# Designing a minibinder for a DUF1653 protein

A tryptophan on a strand marks the binding site of this bacterial DUF1653 domain-containing protein, amid tyrosines, histidines, arginines and a lysine.

Target: MTEAEALALATHRHYKGGLYRVIGVARHSETEEPMIVYEHLWPHDHGLWVRPAGLFNGTLADGAPRFQALDIPL

Starting 75-residue minibinder: GPVVEIDAVRIPLSEIKKAKTLDELFDIVSEYVLSEDYGAEYANMSKEQKAEMKKAHRLDVRDEVEYAYKMYVAN

A model of the two together, with the target as the first chain:
């Protein structure tokens, strides 16, 4: 999809500029670790992924968020 | 084959599993990520320039690489 199409769907922007949509939180069935369920919308092929919540919500060395939540227009 | 996404770059799991130590995994990941992000510019850098870039990149991916090491390399 195009960047504009992805931006309309995205909930987060990765610090390198990629657009992502968080779908929800799941628990890992064996460890119960909270996992963010998300889509990589753009620029790569659209894909469905999971990542530990601690890593998804993590920060870069300078304190900036790795995935910045986007403001949702009202 | 299966891949792992680290720092917005998709890396073959077979490449991740080549690491024997955490330091080796940092080197593999940074090589993949910096090659993807910078292309020929990175490929044409001197060995010393690449080492400096990897040193800086390690700080930005520390938690992700440590997690991958725990999951795929360490038992």
């Amino acid at each position: 999809m195009t960047e504009a199409e992805a931006l309309a769907l995205a909930t987060h922007r990765h610090y390198k500029g990629g657009l992502y949509r968080v779908i929800g939180v799941a628990r890992h069935s064996e460890t119960e670790e909270p996992m963010i369920v998300y889509e990589h919308l753009w620029p790569h092929d659209h894909g469905l992924w999971v990542r530990p919540a601690g890593l998804f919500n993590g920060t870069l060395a300078d304190g900036a968020p790795r995935f910045q939540a986007l403001d949702i227009p009202l | 084959g299966p891949v792992v996404e680290i720092d917005a770059v998709r890396i073959p799991l077979s490449e991740i599993k080549k690491a024997k130590t955490l330091d080796e995994l940092f080197d593999i990941v940074s090589e993949y990520v910096l090659s993807e992000d910078y292309g020929a510019e990175y490929a044409n850098m001197s060995k010393e320039q690449k080492a400096e870039m990897k040193k800086a990149h390690r700080l930005d991916v520390r938690d992700e690489v440590e997690y991958a090491y725990k999951m795929y390399v360490a038992n």

Every structure and outcome here is a computed prediction, untested by experiment.

At the start, the binder's strands meet the target's W49 and R51, the loop between them reaches target H14, Y15 and K16, and helix 4 faces target L55 and R66. Each round alters the working design, the best so far, and its substitutions are kept only if the variant ranks higher. Substitutions always refer to the binder.

## Round 1: D7E/A8M/D63W

In the binder's loop, D7 hydrogen-bonds to target Y15 and forms salt bridges with K16 and R66, while A8 rests against target H14. On helix 4, D63 grazes target L55. What happens when all three grow?

Result: The variant ranks lower, with no reliable binding pose. Longer side chains may crowd the loop, though no single substitution can be blamed.

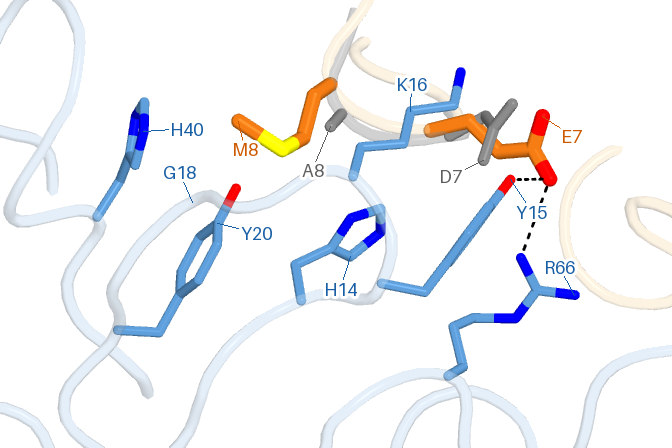
D7E and A8M near target H14, Y15 and K16, with old side chains gray, new ones orange and target residues blue. Dashes in these pictures mark polar contacts in a single prediction; the text counts only contacts that most of the models share.

## Round 2: L59H/D60F/Y67K

Along helix 4, L59 brushes target A61, D60 hydrogen-bonds to target A61 and R66, and Y67 lies against target P52 and L55. How do histidine, phenylalanine and lysine fare in their places?

Result: The combination is predicted to be deleterious, and the binder's placement becomes uncertain. Putting a ring at a polar contact and a charge at a nonpolar one plausibly mismatches both.

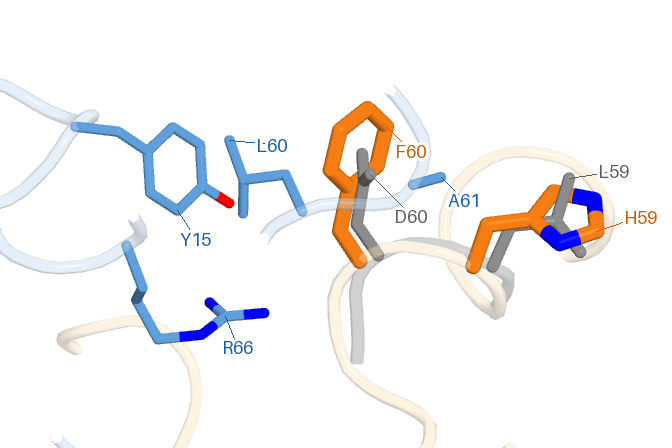
D60F and L59H, overlaid on the earlier pose, near target L60, A61 and R66.

## Round 3: R10A/Y67R

On strand 2, R10 leans on target W49 and hydrogen-bonds to the target's D45 backbone. Binder Y67 covers target P52 and L55. What follows from shortening the first and charging the second?

Result: This design ranks worse and lacks a dependable pose. Alanine probably cannot reach the tryptophan, and arginine may be a poor replacement for an aromatic ring.

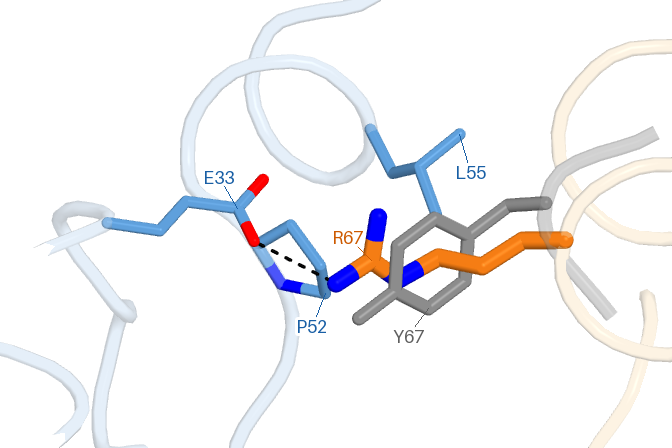
Y67R beside target E33, P52 and L55.

## Round 4: L59K/D60N

Binder L59 skims target A61, while D60 hydrogen-bonds to that residue's backbone and, through its own backbone, to target R66. Does making this pair more positive matter?

Result: The change is predicted to be neutral and is not kept. N60 preserves the hydrogen bonds, suggesting that they need no negative charge.

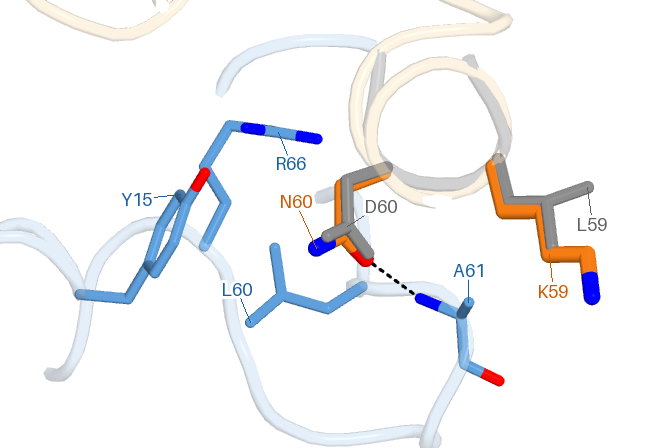
D60N and L59K near target L60, A61 and R66.

## Round 5: A8S/D63Y/E64R

Binder A8 contacts target H14, D63 lightly touches target L55, and E64, also on helix 4, forms salt bridges with target R51 and R66. What do a hydroxyl, a ring and a reversed charge do?

Result: The variant ranks far lower and cannot be placed with confidence. Repulsion between binder R64 and the target arginines is a likely contributor.

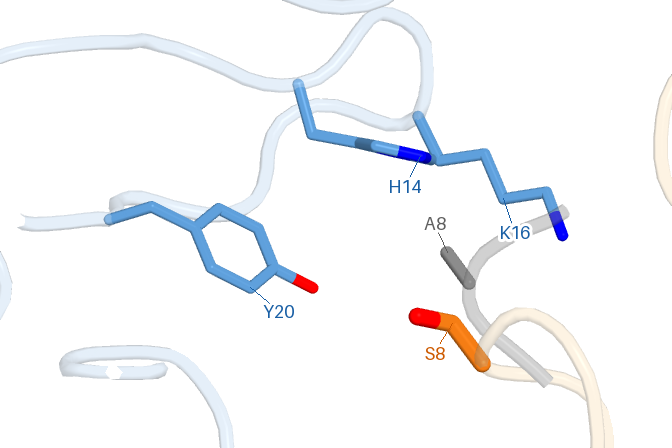
A8S near target H14, K16 and Y20.

## Round 6: A8I/L59F/D60S

Binder A8 sits against target H14, with a backbone hydrogen bond to H44. On helix 4, L59 grazes target A61 and D60 bonds to its backbone. What if the first two gain bulk and the third shrinks?

Result: Together they are predicted to be damaging, leaving no trustworthy pose. Branched isoleucine may fit the loop poorly, or serine may be too short for its partner.

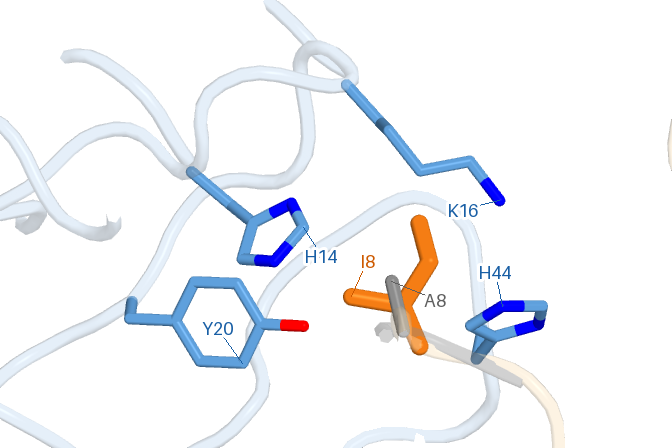
A8I among target H14, K16, Y20 and H44.

## Round 7: V9I/D60N

On strand 2, V9 just reaches target K16, while binder D60 hydrogen-bonds to target A61 and R66. How does this conservative pair compare?

Result: It ranks higher and becomes the working design. I9 still only grazes target K16, and N60 keeps the R66 bond but loses the one to A61. Binder E5 gains a hydrogen bond to target Y38, R10 settles against target D45, and D7 loses its bridge to target R66. Since D60N was part of a neutral pair earlier, V9I may matter more, but neither is isolated.

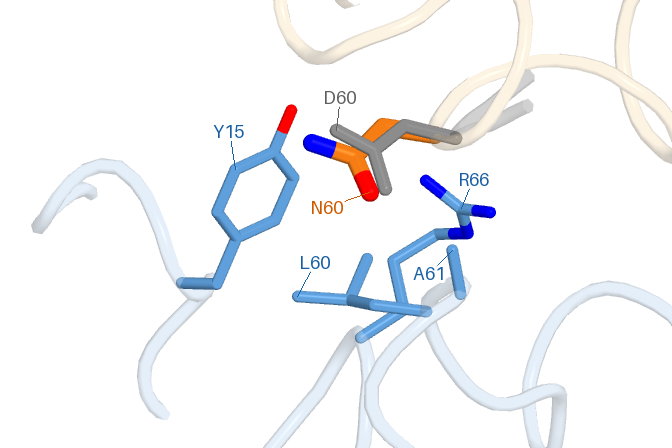
D60N near target Y15, L60, A61 and R66.

## Round 8: R10M/E64A

Binder R10 contacts target D45 and W49, and E64 pairs with target R51 and R66. What is the effect of removing both charges?

Result: The variant is predicted to bind far more weakly, and its pose is unresolved. Losing the glutamate's salt bridges is a plausible cause, although methionine also lacks arginine's hydrogen-bond donors.

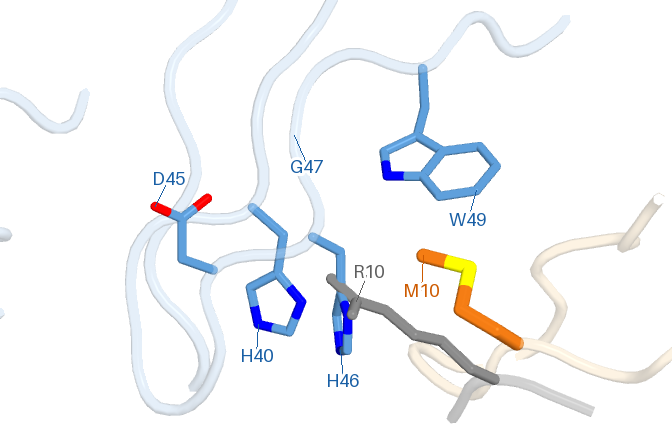
R10M near target H40, D45 and W49.

## Round 9: V3G/L59A

On strand 1, V3 rests on target W49, while binder L59 makes only glancing contact with target A61. What comes of trimming both?

Result: The pair is predicted to be beneficial and is carried forward. G3 has no steady target contact, A59 still grazes target A61, and binder R10 lets go of target D45. These contacts do not explain the gain.

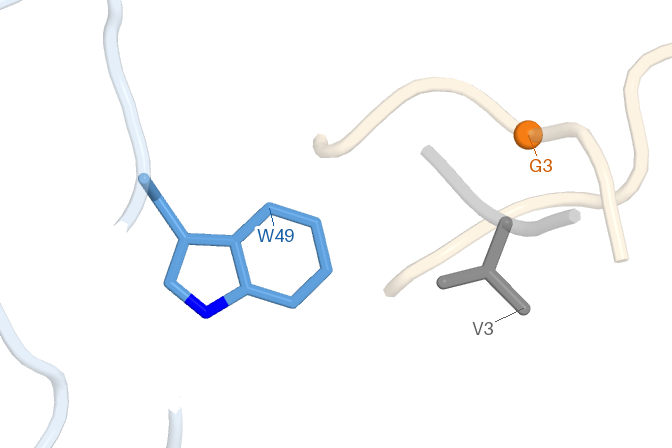
V3G beside target W49.

## Round 10: I9Y/R10L/E64D

Binder I9 brushes target K16, R10 lies on target W49, and E64 bridges target R51 and R66. How does a remodelled strand fare alongside a shorter acid?

Result: It ranks far worse, without a credible pose. Aspartate keeps the charge but may not reach the arginines, and the strand substitutions could add to the loss.

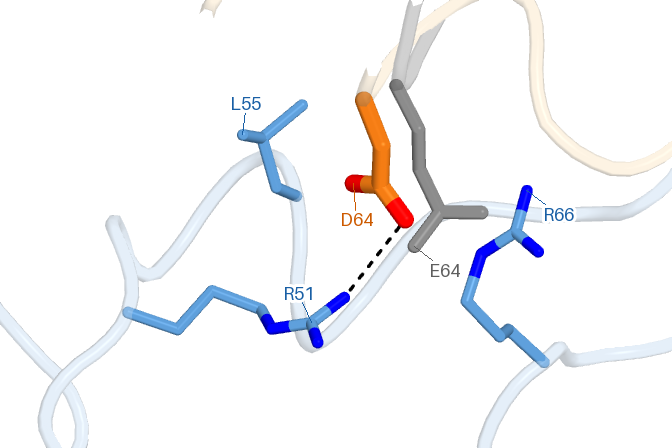
E64D near target R51, L55 and R66.

## Round 11: E5D/V61A

On strand 1, E5 makes a backbone hydrogen bond to target R51, and on helix 4, V61 skims target R66. What happens when both get smaller?

Result: Weaker binding is predicted. Both contacts persist and binder Y67 gains one with target E33, so the contacts offer no clear reason.

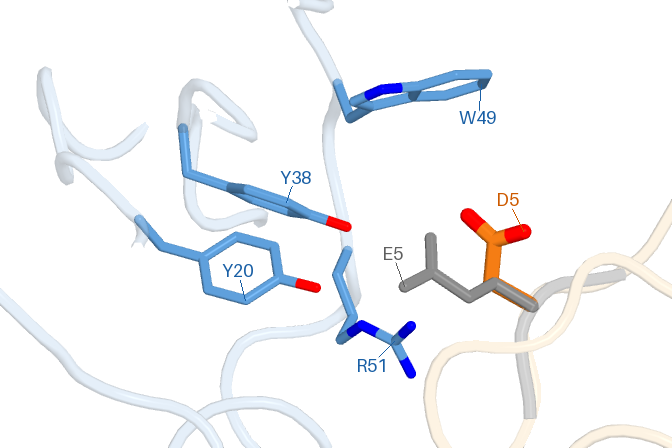
E5D among target Y20, Y38, W49 and R51.

## Round 12: I9V/Y32K/M53L

Binder I9 grazes target K16, whereas Y32 on helix 2 and M53 on helix 4 have no lasting target contact. Do these peripheral substitutions register?

Result: The variant ranks lower. V9 still grazes target K16, binder E5 gains contacts with target Y20 and W49, and binder D63 loses a salt bridge that the working design makes with target R66. The cost may lie within the binder's fold.

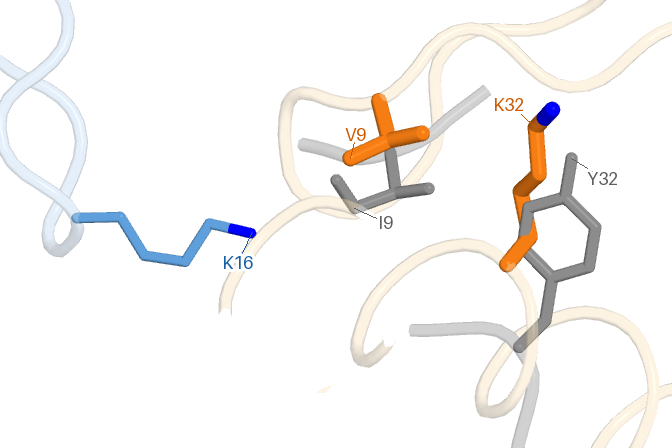
I9V and Y32K, with target K16.

## Round 13: D27E/A40I/M53L

D27, A40 and M53 lie on binder helices 2, 3 and 4, none in steady contact with the target. What does replacing them do?

Result: The set is predicted to be advantageous and joins the working design. The new residues also stay off the interface. Binder E5 gains a hydrogen bond to target Y20 and packing against Y20 and W49, while D63 loses its bridge to target R66. Round 12 shows the same shifts, so an effect within the binder seems a likelier explanation.

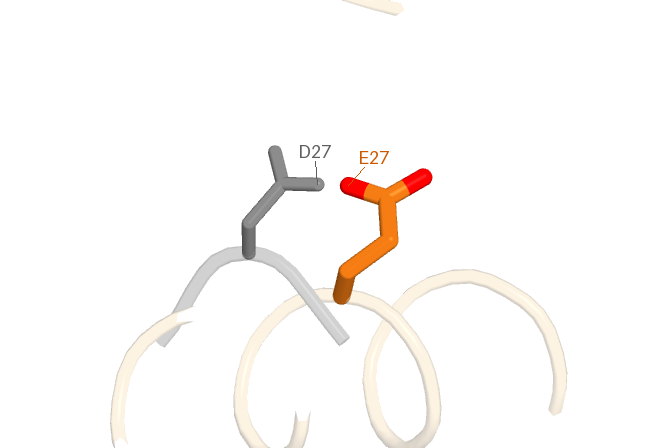
D27E, with no target residue near enough to draw.

## Round 14: I9V/A59K

Binder I9 now nestles against target H44, and A59 lightly touches target A61. How do valine and lysine compare?

Result: They rank worse. V9 gives up target H44 and merely brushes K16, while K59 still skims target A61. Binder N60 and E64 lose their packing against target L60 and L55, respectively. Isoleucine's extra carbon may help seat the binder, though lysine could share the blame.

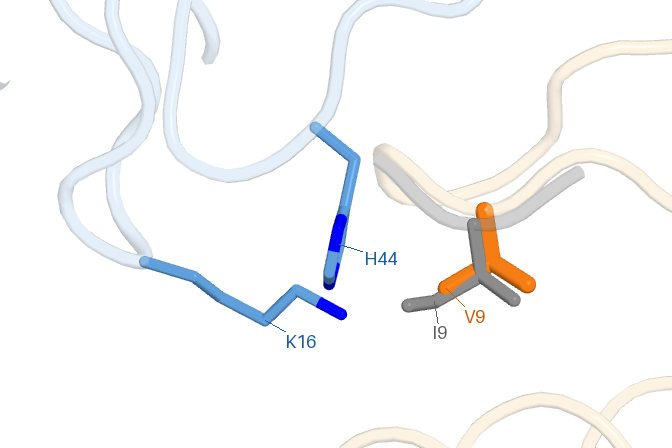
I9V near target K16 and H44.

## Round 15: G3I/A8Y

Binder G3 scarcely reaches target W49, and A8 rests on target H14. What do much larger side chains bring?

Result: The pair is predicted to be strongly deleterious. I3 meets target W49, and Y8 spreads across target H14, K16, G18, Y20, P43 and H44. Despite new polar contacts elsewhere, binder E5 loses packing against target Y20 and W49, as does D7 against target K16. The tyrosine may push its neighbours out of place.

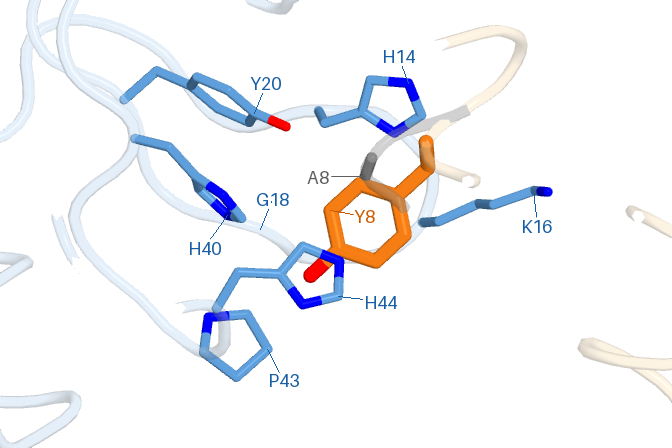
A8Y among target H14, K16, G18, Y20, P43 and H44.

## Round 16: D7N/A59F/E64K

Binder D7 engages target Y15 and K16, A59 grazes target A61, and E64 pairs with target R51 and R66. What if one acid is neutralized, the other reversed, and a ring added?

Result: Far weaker binding is predicted, and no reliable pose emerges. Both acid replacements probably undermine the match to this positively charged surface.

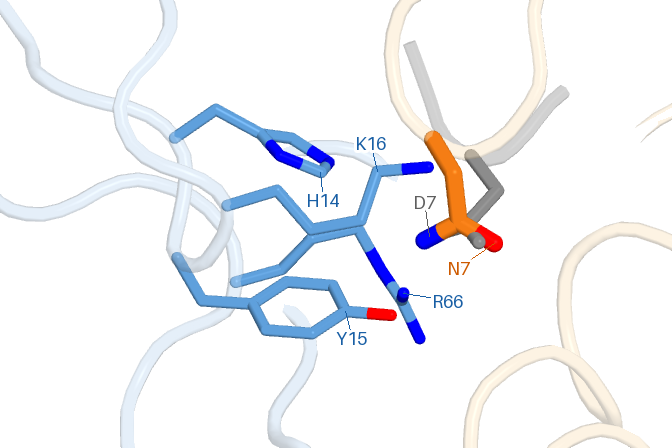
D7N, overlaid on the earlier pose, near target H14, Y15, K16 and R66.

## Round 17: G3D/D63A

Binder G3 and D63 only skim target W49 and L55, respectively. What follows from adding an acid to the strand and removing one from the helix?

Result: The design ranks far lower. Both light contacts remain, and binder D7 and R10 gain polar contacts. However, E5 loses its packing against target Y20 and its bond to Y38, and E64 slips off target L55. The binder may sit differently, though which substitution is responsible is unclear.

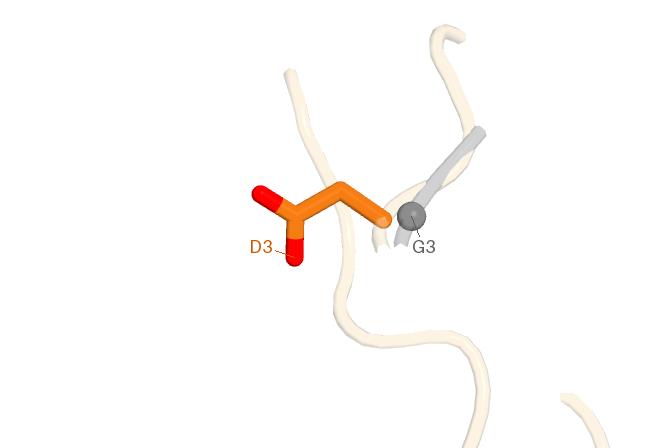
G3D, with no target residue close enough to show.

## Round 18: D63W/E64D

Binder D63 brushes target L55, while E64 lies against it and bridges target R51 and R66. How does a large ring beside a shorter acid fare?

Result: The pair is predicted to be severely damaging, with the pose left uncertain. As in round 10, aspartate may lack the necessary reach, but D63W also appears in an earlier losing variant.

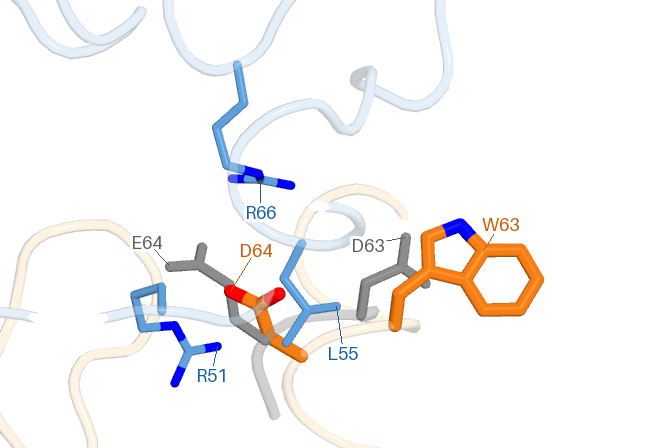
E64D and D63W near target R51, L55 and R66.

## The final design

The best design comes from round 13 and ranks far higher than the start, with a confidently predicted interface. It carries V3G/V9I/D27E/A40I/M53L/L59A/D60N.

Final sequence: GPGVEIDAIRIPLSEIKKAKTLDELFEIVSEYVLSEDYGIEYANMSKEQKAELKKAHRANVRDEVEYAYKMYVAN

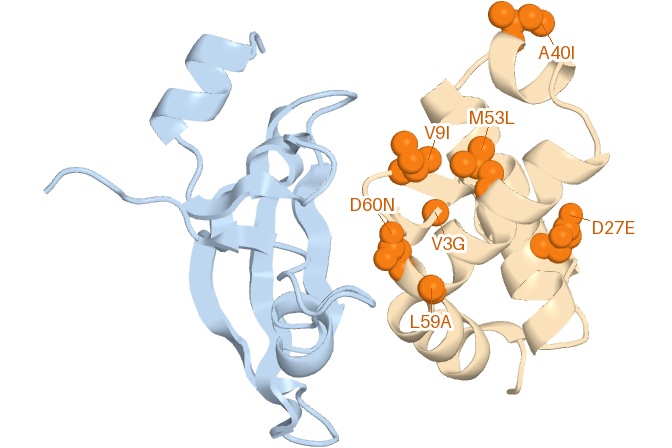
The final complex, with the target pale blue, the binder pale orange and side chains that differ from the start as orange spheres.

## What this target wants from a binder

The predictions favor acids facing the target's basic residues: binder D7 and D37 at target K16, and binder E64 at target R51 and R66. Every variant replacing E64 ranks far lower, even with aspartate, although none changes it alone. Glutamate also appears to suit position 5, where it hydrogen-bonds to target Y20, Y38, H40 and W49.

Around these, the favored design places a small A8 on target H14, a hydrophobic I9 on target H44, a long R10 on target W49, and an aromatic Y67 on target P52 and L55. Neutral, polar N60 meets target L60 and R66, and positions 3 and 59 can be small.

The predictions argue against bulk at position 8, positive charge at 64 or 67, and shortening either interface glutamate, all inferred from combined substitutions. They also suggest that extra contacts need not improve a design, and that residues away from the target deserve attention.